Student: What surface does this nanobody cover on its target, a Streptomyces peptidase M41 domain-containing protein?

The target sequence: MTRRLLAEHEAAHAVVAAHYGQTVDSIRVGQQQGETRYSGTATPREHAAISAAGDLFNRELGTVRYEDFGCGDLADIEREHGLHALWRANRDARAVLVGQRQLVLDLADRLMDTPVLQLG

The starting binder: ELQLVESGGGLVQAGGSLTVSCAASGRDVLLTILGWSRQAPGKERELVAGINPGGGTEYADSVKGRFTISRDNAKNTLYLQMNSLKPEDTAMYYCAAGKLRRGTTESLSDFDYWGQGTQVTVSG

The two are predicted to dock like this:
Amino acid sequence: MTRRLLAEHEAAHAVVAAHYGQTVDSIRVGQQQGETRYSGTATPREHAAISAAGDLFNRELGTVRYEDFGCGDLADIEREHGLHALWRANRDARAVLVGQRQLVLDLADRLMDTPVLQLG
Amino acid sequence: ELQLVESGGGLVQAGGSLTVSCAASGRDVLLTILGWSRQAPGKERELVAGINPGGGTEYADSVKGRFTISRDNAKNTLYLQMNSLKPEDTAMYYCAAGKLRRGTTESLSDFDYWGQGTQVTVSG
């Protein structure tokens, strides 16, 4: 995954988490993977939407061509909750991210310059 | 550590306009709520305006239609454009930042960090 794809991926997790009232503590974009750490009282359905956000943004809303995603966040949702929950998680994440696309891109731009952001 | 530094205060005549700004440093505020409060001599501090990361805004009734809060995410900077100023707007204006919550920004306790303030004096 390119650094830009990864930055947008992690920024999308952070934006959806913030939308659901979670505290985003940090965002990290490394060479091969990233991490968005958040805390709060999100419901299981909200956690699923947050988990789906990265791949969904890359697939549908990103600035970089989306080709090869592994079984990461989406496989975890399907394995734990079933295909029905995966579709719902994607729909929930899409509803948030469509209205917040520019915020994700602004945050990704920041992550390209500063690979570790302390936010919380 | 997050630092908030206000600037742009000054003396202005009633009916005039002024923009105050707040530079944030030490931490990114892109996913925080930002706001302005003010405290006039002899009065309690009151929340004037708030803005969330997505651009949603709230205003005190006393400033609606006259003041505009905005944020420049690229510059990590918050602004308050104040128009049609009245002597009653004379106060120390404080920049604030806080954690984003599911509800709206409704009180001073929603903010965790505060600046030192910039004085706005409206004569006239």

Tutor: A largely helical patch, including target A18, L103 and L107 and the charged E46 and R110. Numbering is sequential along each chain, not by an antibody scheme. All structures and binding effects here are computed, not measured.

Student: Binder R27 hydrogen-bonds to the target's G120 backbone, and binder P53 touches target L103. Would you expect R27N + P53M to help engagement?

Tutor: No, it is predicted to hinder it. No reliable pose emerges, and either lost contact could be responsible.

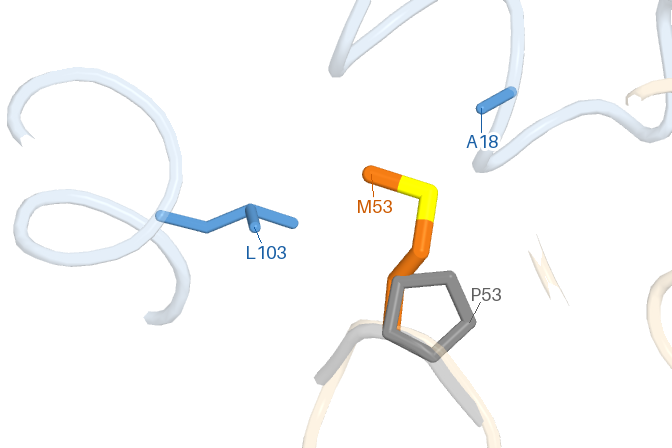
P53M near target A18 and L103, with the old side chain gray, the new one orange and target residues blue. Only one of the repeated predictions is pictured each time, with dashes for its possible hydrogen bonds; the text follows the consensus of the predictions, so the two can differ.

Student: Binder L30, in CDR1, rests against target D106, L107 and R110. Is R27S + L30Y a downgrade?

Tutor: Yes, a large predicted downgrade, with no dependable pose. Tyrosine may be too bulky, though R27 changes too.

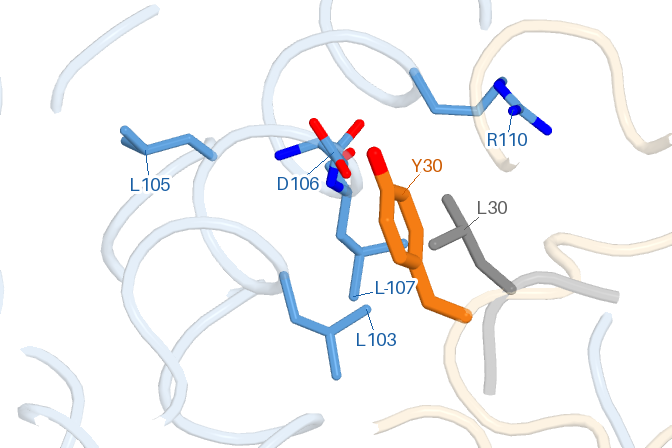
L30Y near target D106, L107 and R110.

Student: Binder D28 forms a salt bridge with target R110 and touches L119. True or false: D28F would outperform the starting design.

Tutor: False, it is expected to underperform. Its placement is uncertain, but phenylalanine cannot pair charges with arginine, which probably matters.

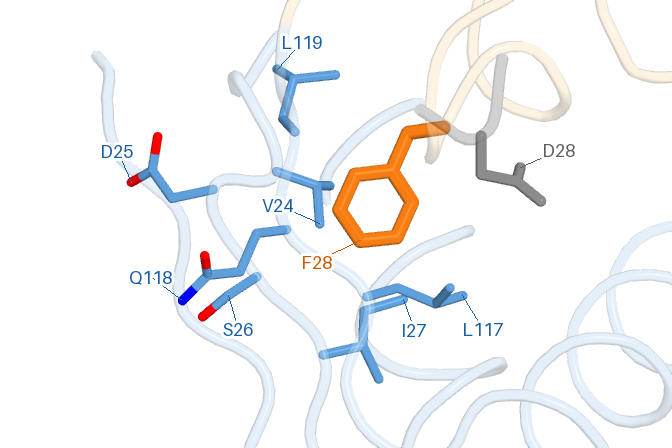
D28F near target L117, Q118 and L119.

Student: Binder L31 lies against target V24 and L107. Would L31Q mature affinity?

Tutor: No, predicted affinity erodes sharply. No convincing pose forms; burying a polar amide among hydrophobic side chains is probably costly.

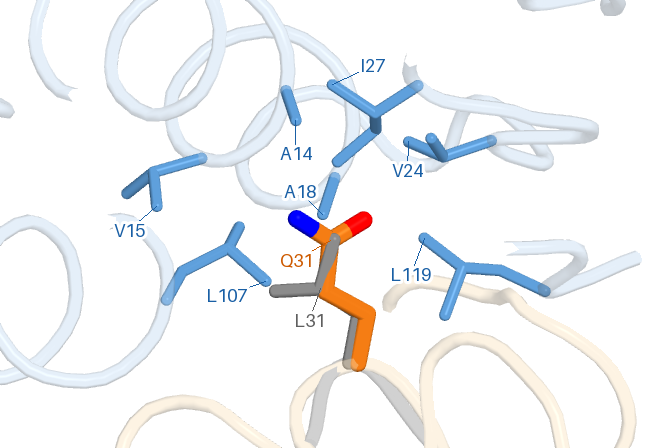
L31Q near target A18, V24 and L107.

Student: Would L30I, at the leucine touching target D106, L107 and R110, help engagement?

Tutor: Yes, it is predicted to help, and this mutant becomes the current lead. I30 meets target L103, D106 and L107. Branching closer to the backbone may fit this helix better while keeping the side chain hydrophobic.

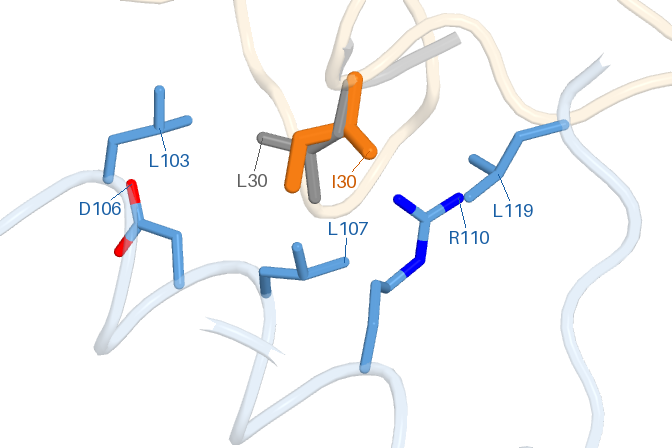
L30I near target L103, D106 and L107.

Student: D28I + I30T replaces that isoleucine and the partner of target R110. Is it a downgrade from the current lead?

Tutor: Yes, a predicted downgrade. The binder shifts, I28 has no lasting contact, and T30 only grazes target R110. Losing charge and losing hydrophobic surface could both contribute.

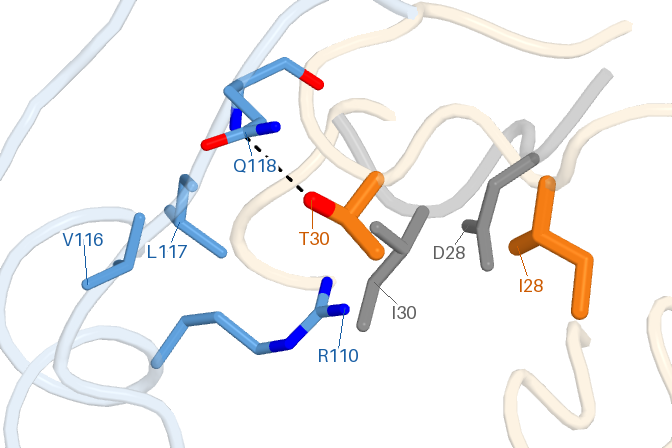
D28I + I30T near target R110 and L117.

Student: In CDR3, L100 touches target A18, while R101 brushes target G21. True or false: L100A + R101K would outperform the current lead.

Tutor: True, by prediction, and both changes carry forward. A100 just reaches target A18, and K101 has no stable partner. Binder D28 trades target L119 for a backbone hydrogen bond with Q118, while binder L31 and R102 gain target L119 and H19, respectively. Smaller side chains may let the loops settle, but neither change is tested alone.

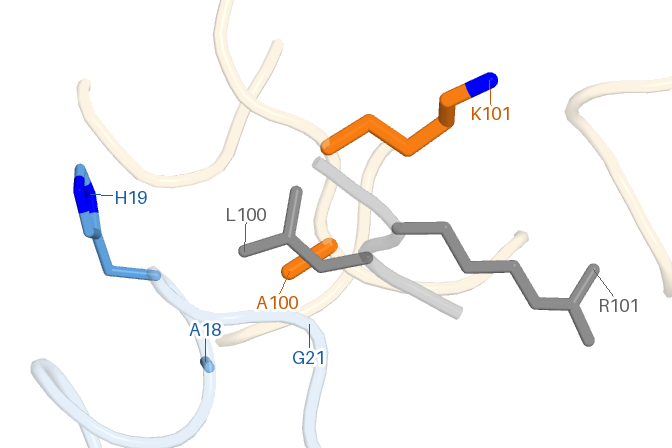
L100A + R101K near target A18, H19 and G21.

Student: With binder K101 free and R102 against target H19, would K101P + R102K mature affinity?

Tutor: No, computed affinity stays about flat, so the current lead stands. P101 meets target A18 and K102 meets target G21, perhaps just offsetting the lost contact.

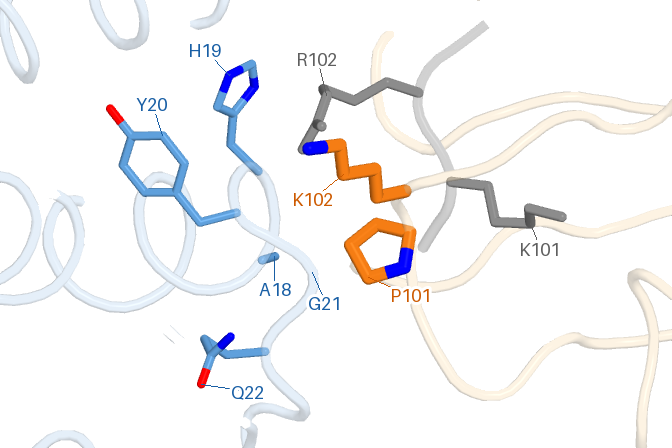
K101P + R102K near target A18, H19 and G21.

Student: Binder I30 touches target L103, D106 and L107, and R102 still meets target H19. Would I30L + R102I help?

Tutor: No, it is expected to hinder engagement. L30 keeps the same partners, I102 touches target A18 and H19, and binder D28 regains target L119. These contacts don't explain the decline, though it fits the earlier preference for I30.

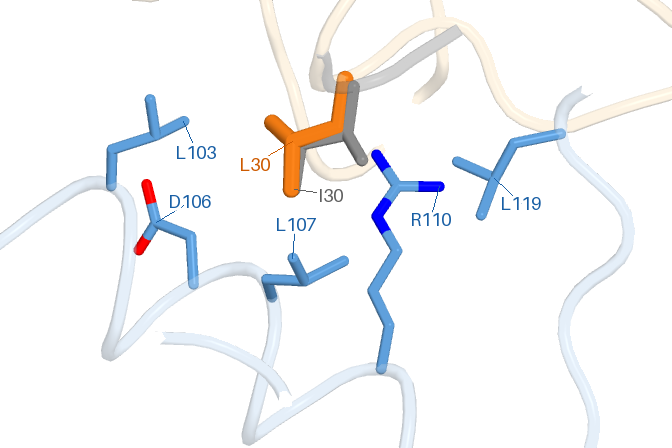
I30L near target L103, D106 and L107.

Student: Binder D28 holds target R110 and Q118, while A100 skims target A18. Should D28S + A100L count as a downgrade?

Tutor: Yes, a large one in the predictions. S28 offers target R110 a hydrogen bond instead of a salt bridge. L100 leans on target A18, and binder L31 loses target L119. Lost charge and restored bulk may both cost something.

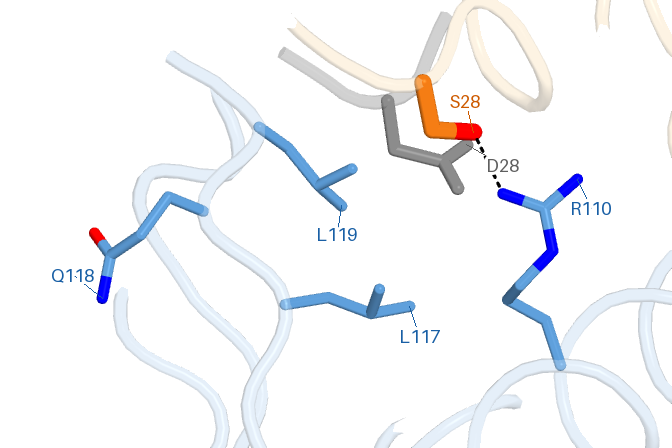
D28S near target R110 and Q118.

Student: Binder L31 now nestles among target A14, A18, V24, L103, L107 and L119, with R102 on target H19. True or false: L31D + R102M would outperform the current lead.

Tutor: False, it is predicted to fall far short, with no trustworthy pose. A charge in that hydrophobic pocket is the likeliest cause, although R102M may contribute.

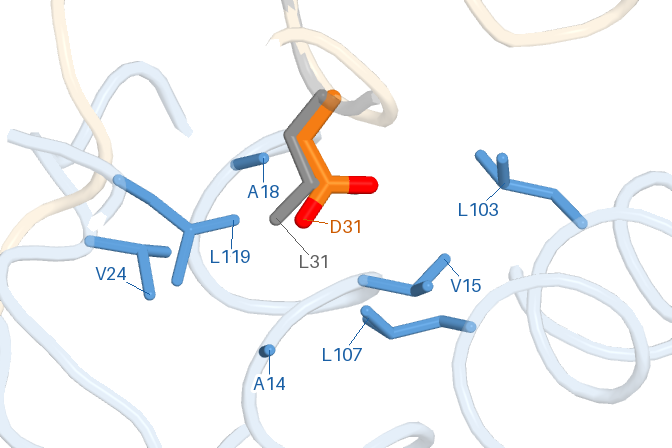
L31D near target A14, V24 and L107.

Student: Would I30D + A100M, changing the contacts with target L103, D106 and L107 and the faint one with A18, mature affinity?

Tutor: No, modelled affinity drops steeply, and the pose is unresolved. Aspartate could repel target D106, and methionine might crowd position 100.

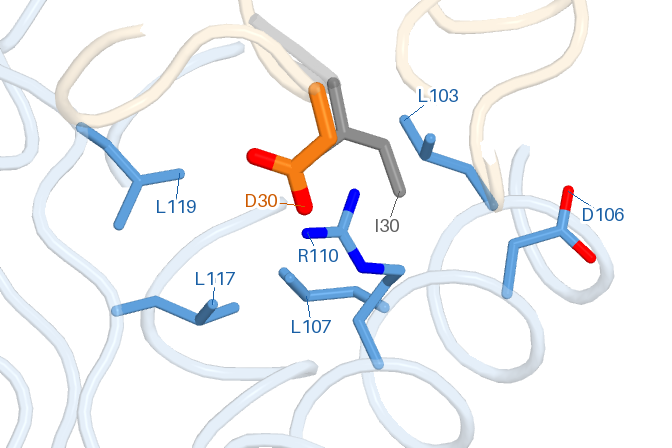
I30D near target L103, D106 and L107.

Student: Would you expect help from I30W + R102L, at the residues touching that same target helix and H19?

Tutor: No, predicted engagement is far poorer. Without a firm pose, I can only infer that tryptophan overfills the site; R102L also removes a charge.

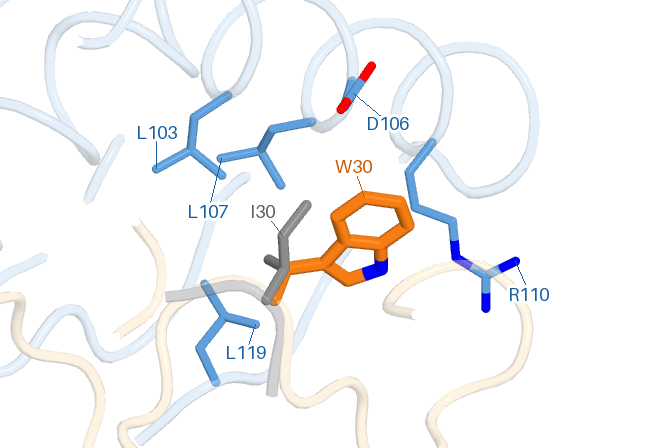
I30W near target L103, L107 and R110.

Student: Binder V29 has no regular partner, while R102 has target H19. Is V29I + R102K a downgrade?

Tutor: Yes, a predicted downgrade. I29 still lacks a partner, while K102 touches target Y20 and forms a salt bridge with E46. Binder A100 settles onto target A18, but D28 loses its backbone bond to target Q118. This mixed exchange doesn't clearly explain the result.

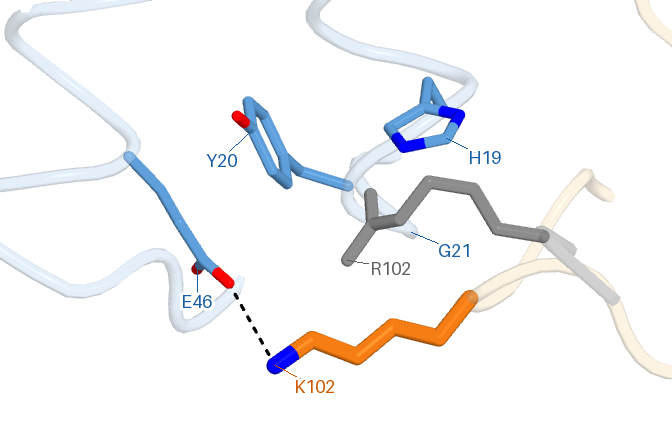
R102K near target H19, Y20 and E46.

Student: True or false: D28L, replacing the partner of target R110 and Q118, would outperform the current lead.

Tutor: False, it is expected to underperform. L28 lies along target L117, Q118 and L119. Binder R27 exchanges target L119 for R110, T114 and L117, and binder L31 loses target A14 and L103. The new contacts apparently cannot repay the missing salt bridge and looser pocket.

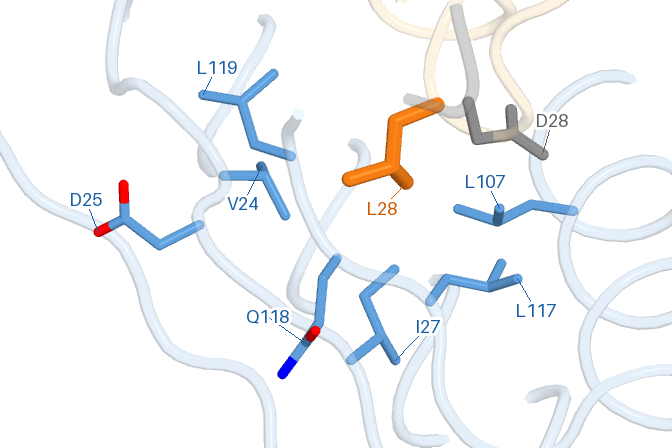
D28L near target L117, Q118 and L119.

Student: Binder R102 touches target H19, and binder E106 has no consistent contact. Would R102K + E106F mature affinity?

Tutor: Yes, predicted affinity rises greatly, making this the current lead. K102 meets target Y20 and pairs with E46, and A100 rests on target A18. Binder R27 loses target L119, D28 its bond to target Q118, and L31 its contact with target L103. F106 finds no steady partner. Since R102K makes the same contacts in the poorer V29I mutant, they don't explain the gain. E106F might influence loop shape or charge, but it is never isolated.

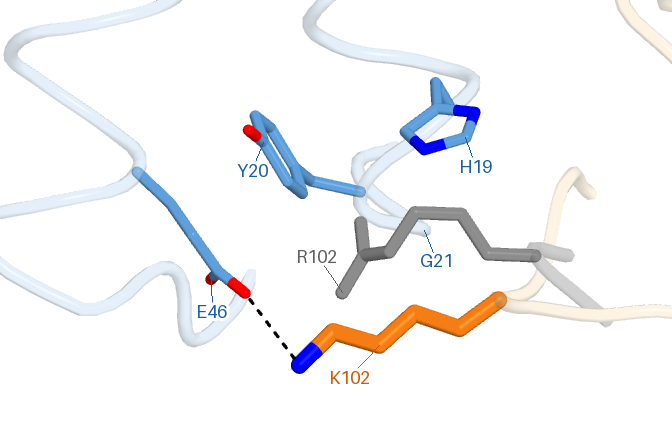
R102K beside target H19, Y20 and E46.

Student: Would A100R + K102R, changing those partners of target A18, Y20 and E46, help engagement?

Tutor: No, it is predicted to hinder it. R100 touches target A18 and H19, and R102 keeps lysine's partners. The contacts give no obvious cause, though bulk at position 100 is again a suspect.

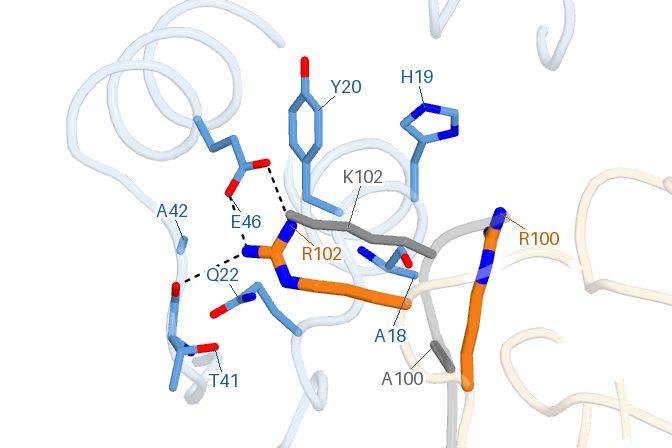
A100R + K102R near target A18, Y20 and E46.

Student: Binder L31 sits among target A14, A18, V24 and L107. Is L31F a downgrade?

Tutor: Yes, a large predicted downgrade. F31 adds target V15 and L119, but binder A100 loses target A18. The ring probably overfills the pocket, touching more while fitting worse.

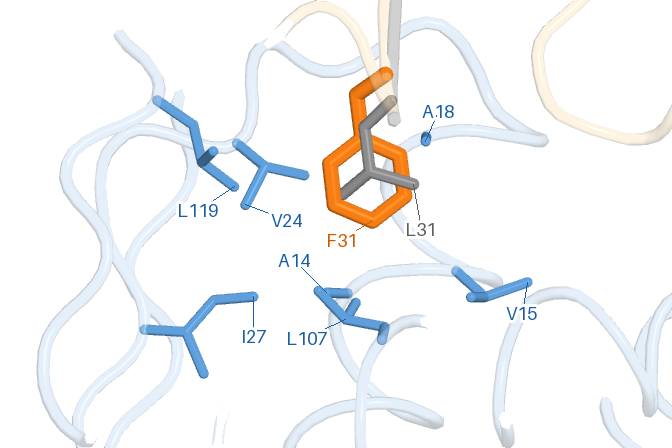
L31F near target V15, A18 and L119.

Student: Which design comes out best overall?

Tutor: The one carrying L30I + L100A + R101K + R102K + E106F, predicted to bind far better than the start, with a confidently modelled interface.

Its sequence: ELQLVESGGGLVQAGGSLTVSCAASGRDVILTILGWSRQAPGKERELVAGINPGGGTEYADSVKGRFTISRDNAKNTLYLQMNSLKPEDTAMYYCAAGKAKKGTTFSLSDFDYWGQGTQVTVSG

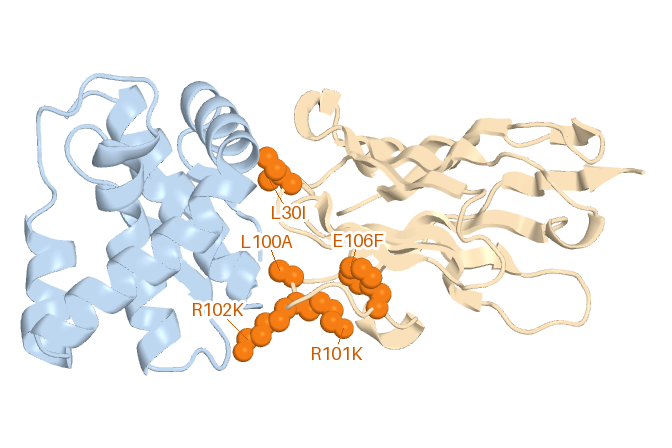
The final complex, with the target pale blue, the binder pale orange and side chains differing from the start as orange spheres.

Student: So what does this target want from a binder?

Tutor: The predictions favor medium-sized aliphatic side chains in CDR1: leucine at 31 among target A14, A18, V24 and L107, and isoleucine at 30 along the helix from target L103 to R110. Charge pairs flank them, binder D28 with target R110 and binder K102 with target E46, while the backbone of framework N73 also hydrogen-bonds to target R110. Alanine at binder 100 and phenylalanine at 106 are favored, though only as parts of paired changes. Avoid removing the charge at 28, putting polar or aromatic side chains at 30 or 31, and, more tentatively, adding bulk at 100.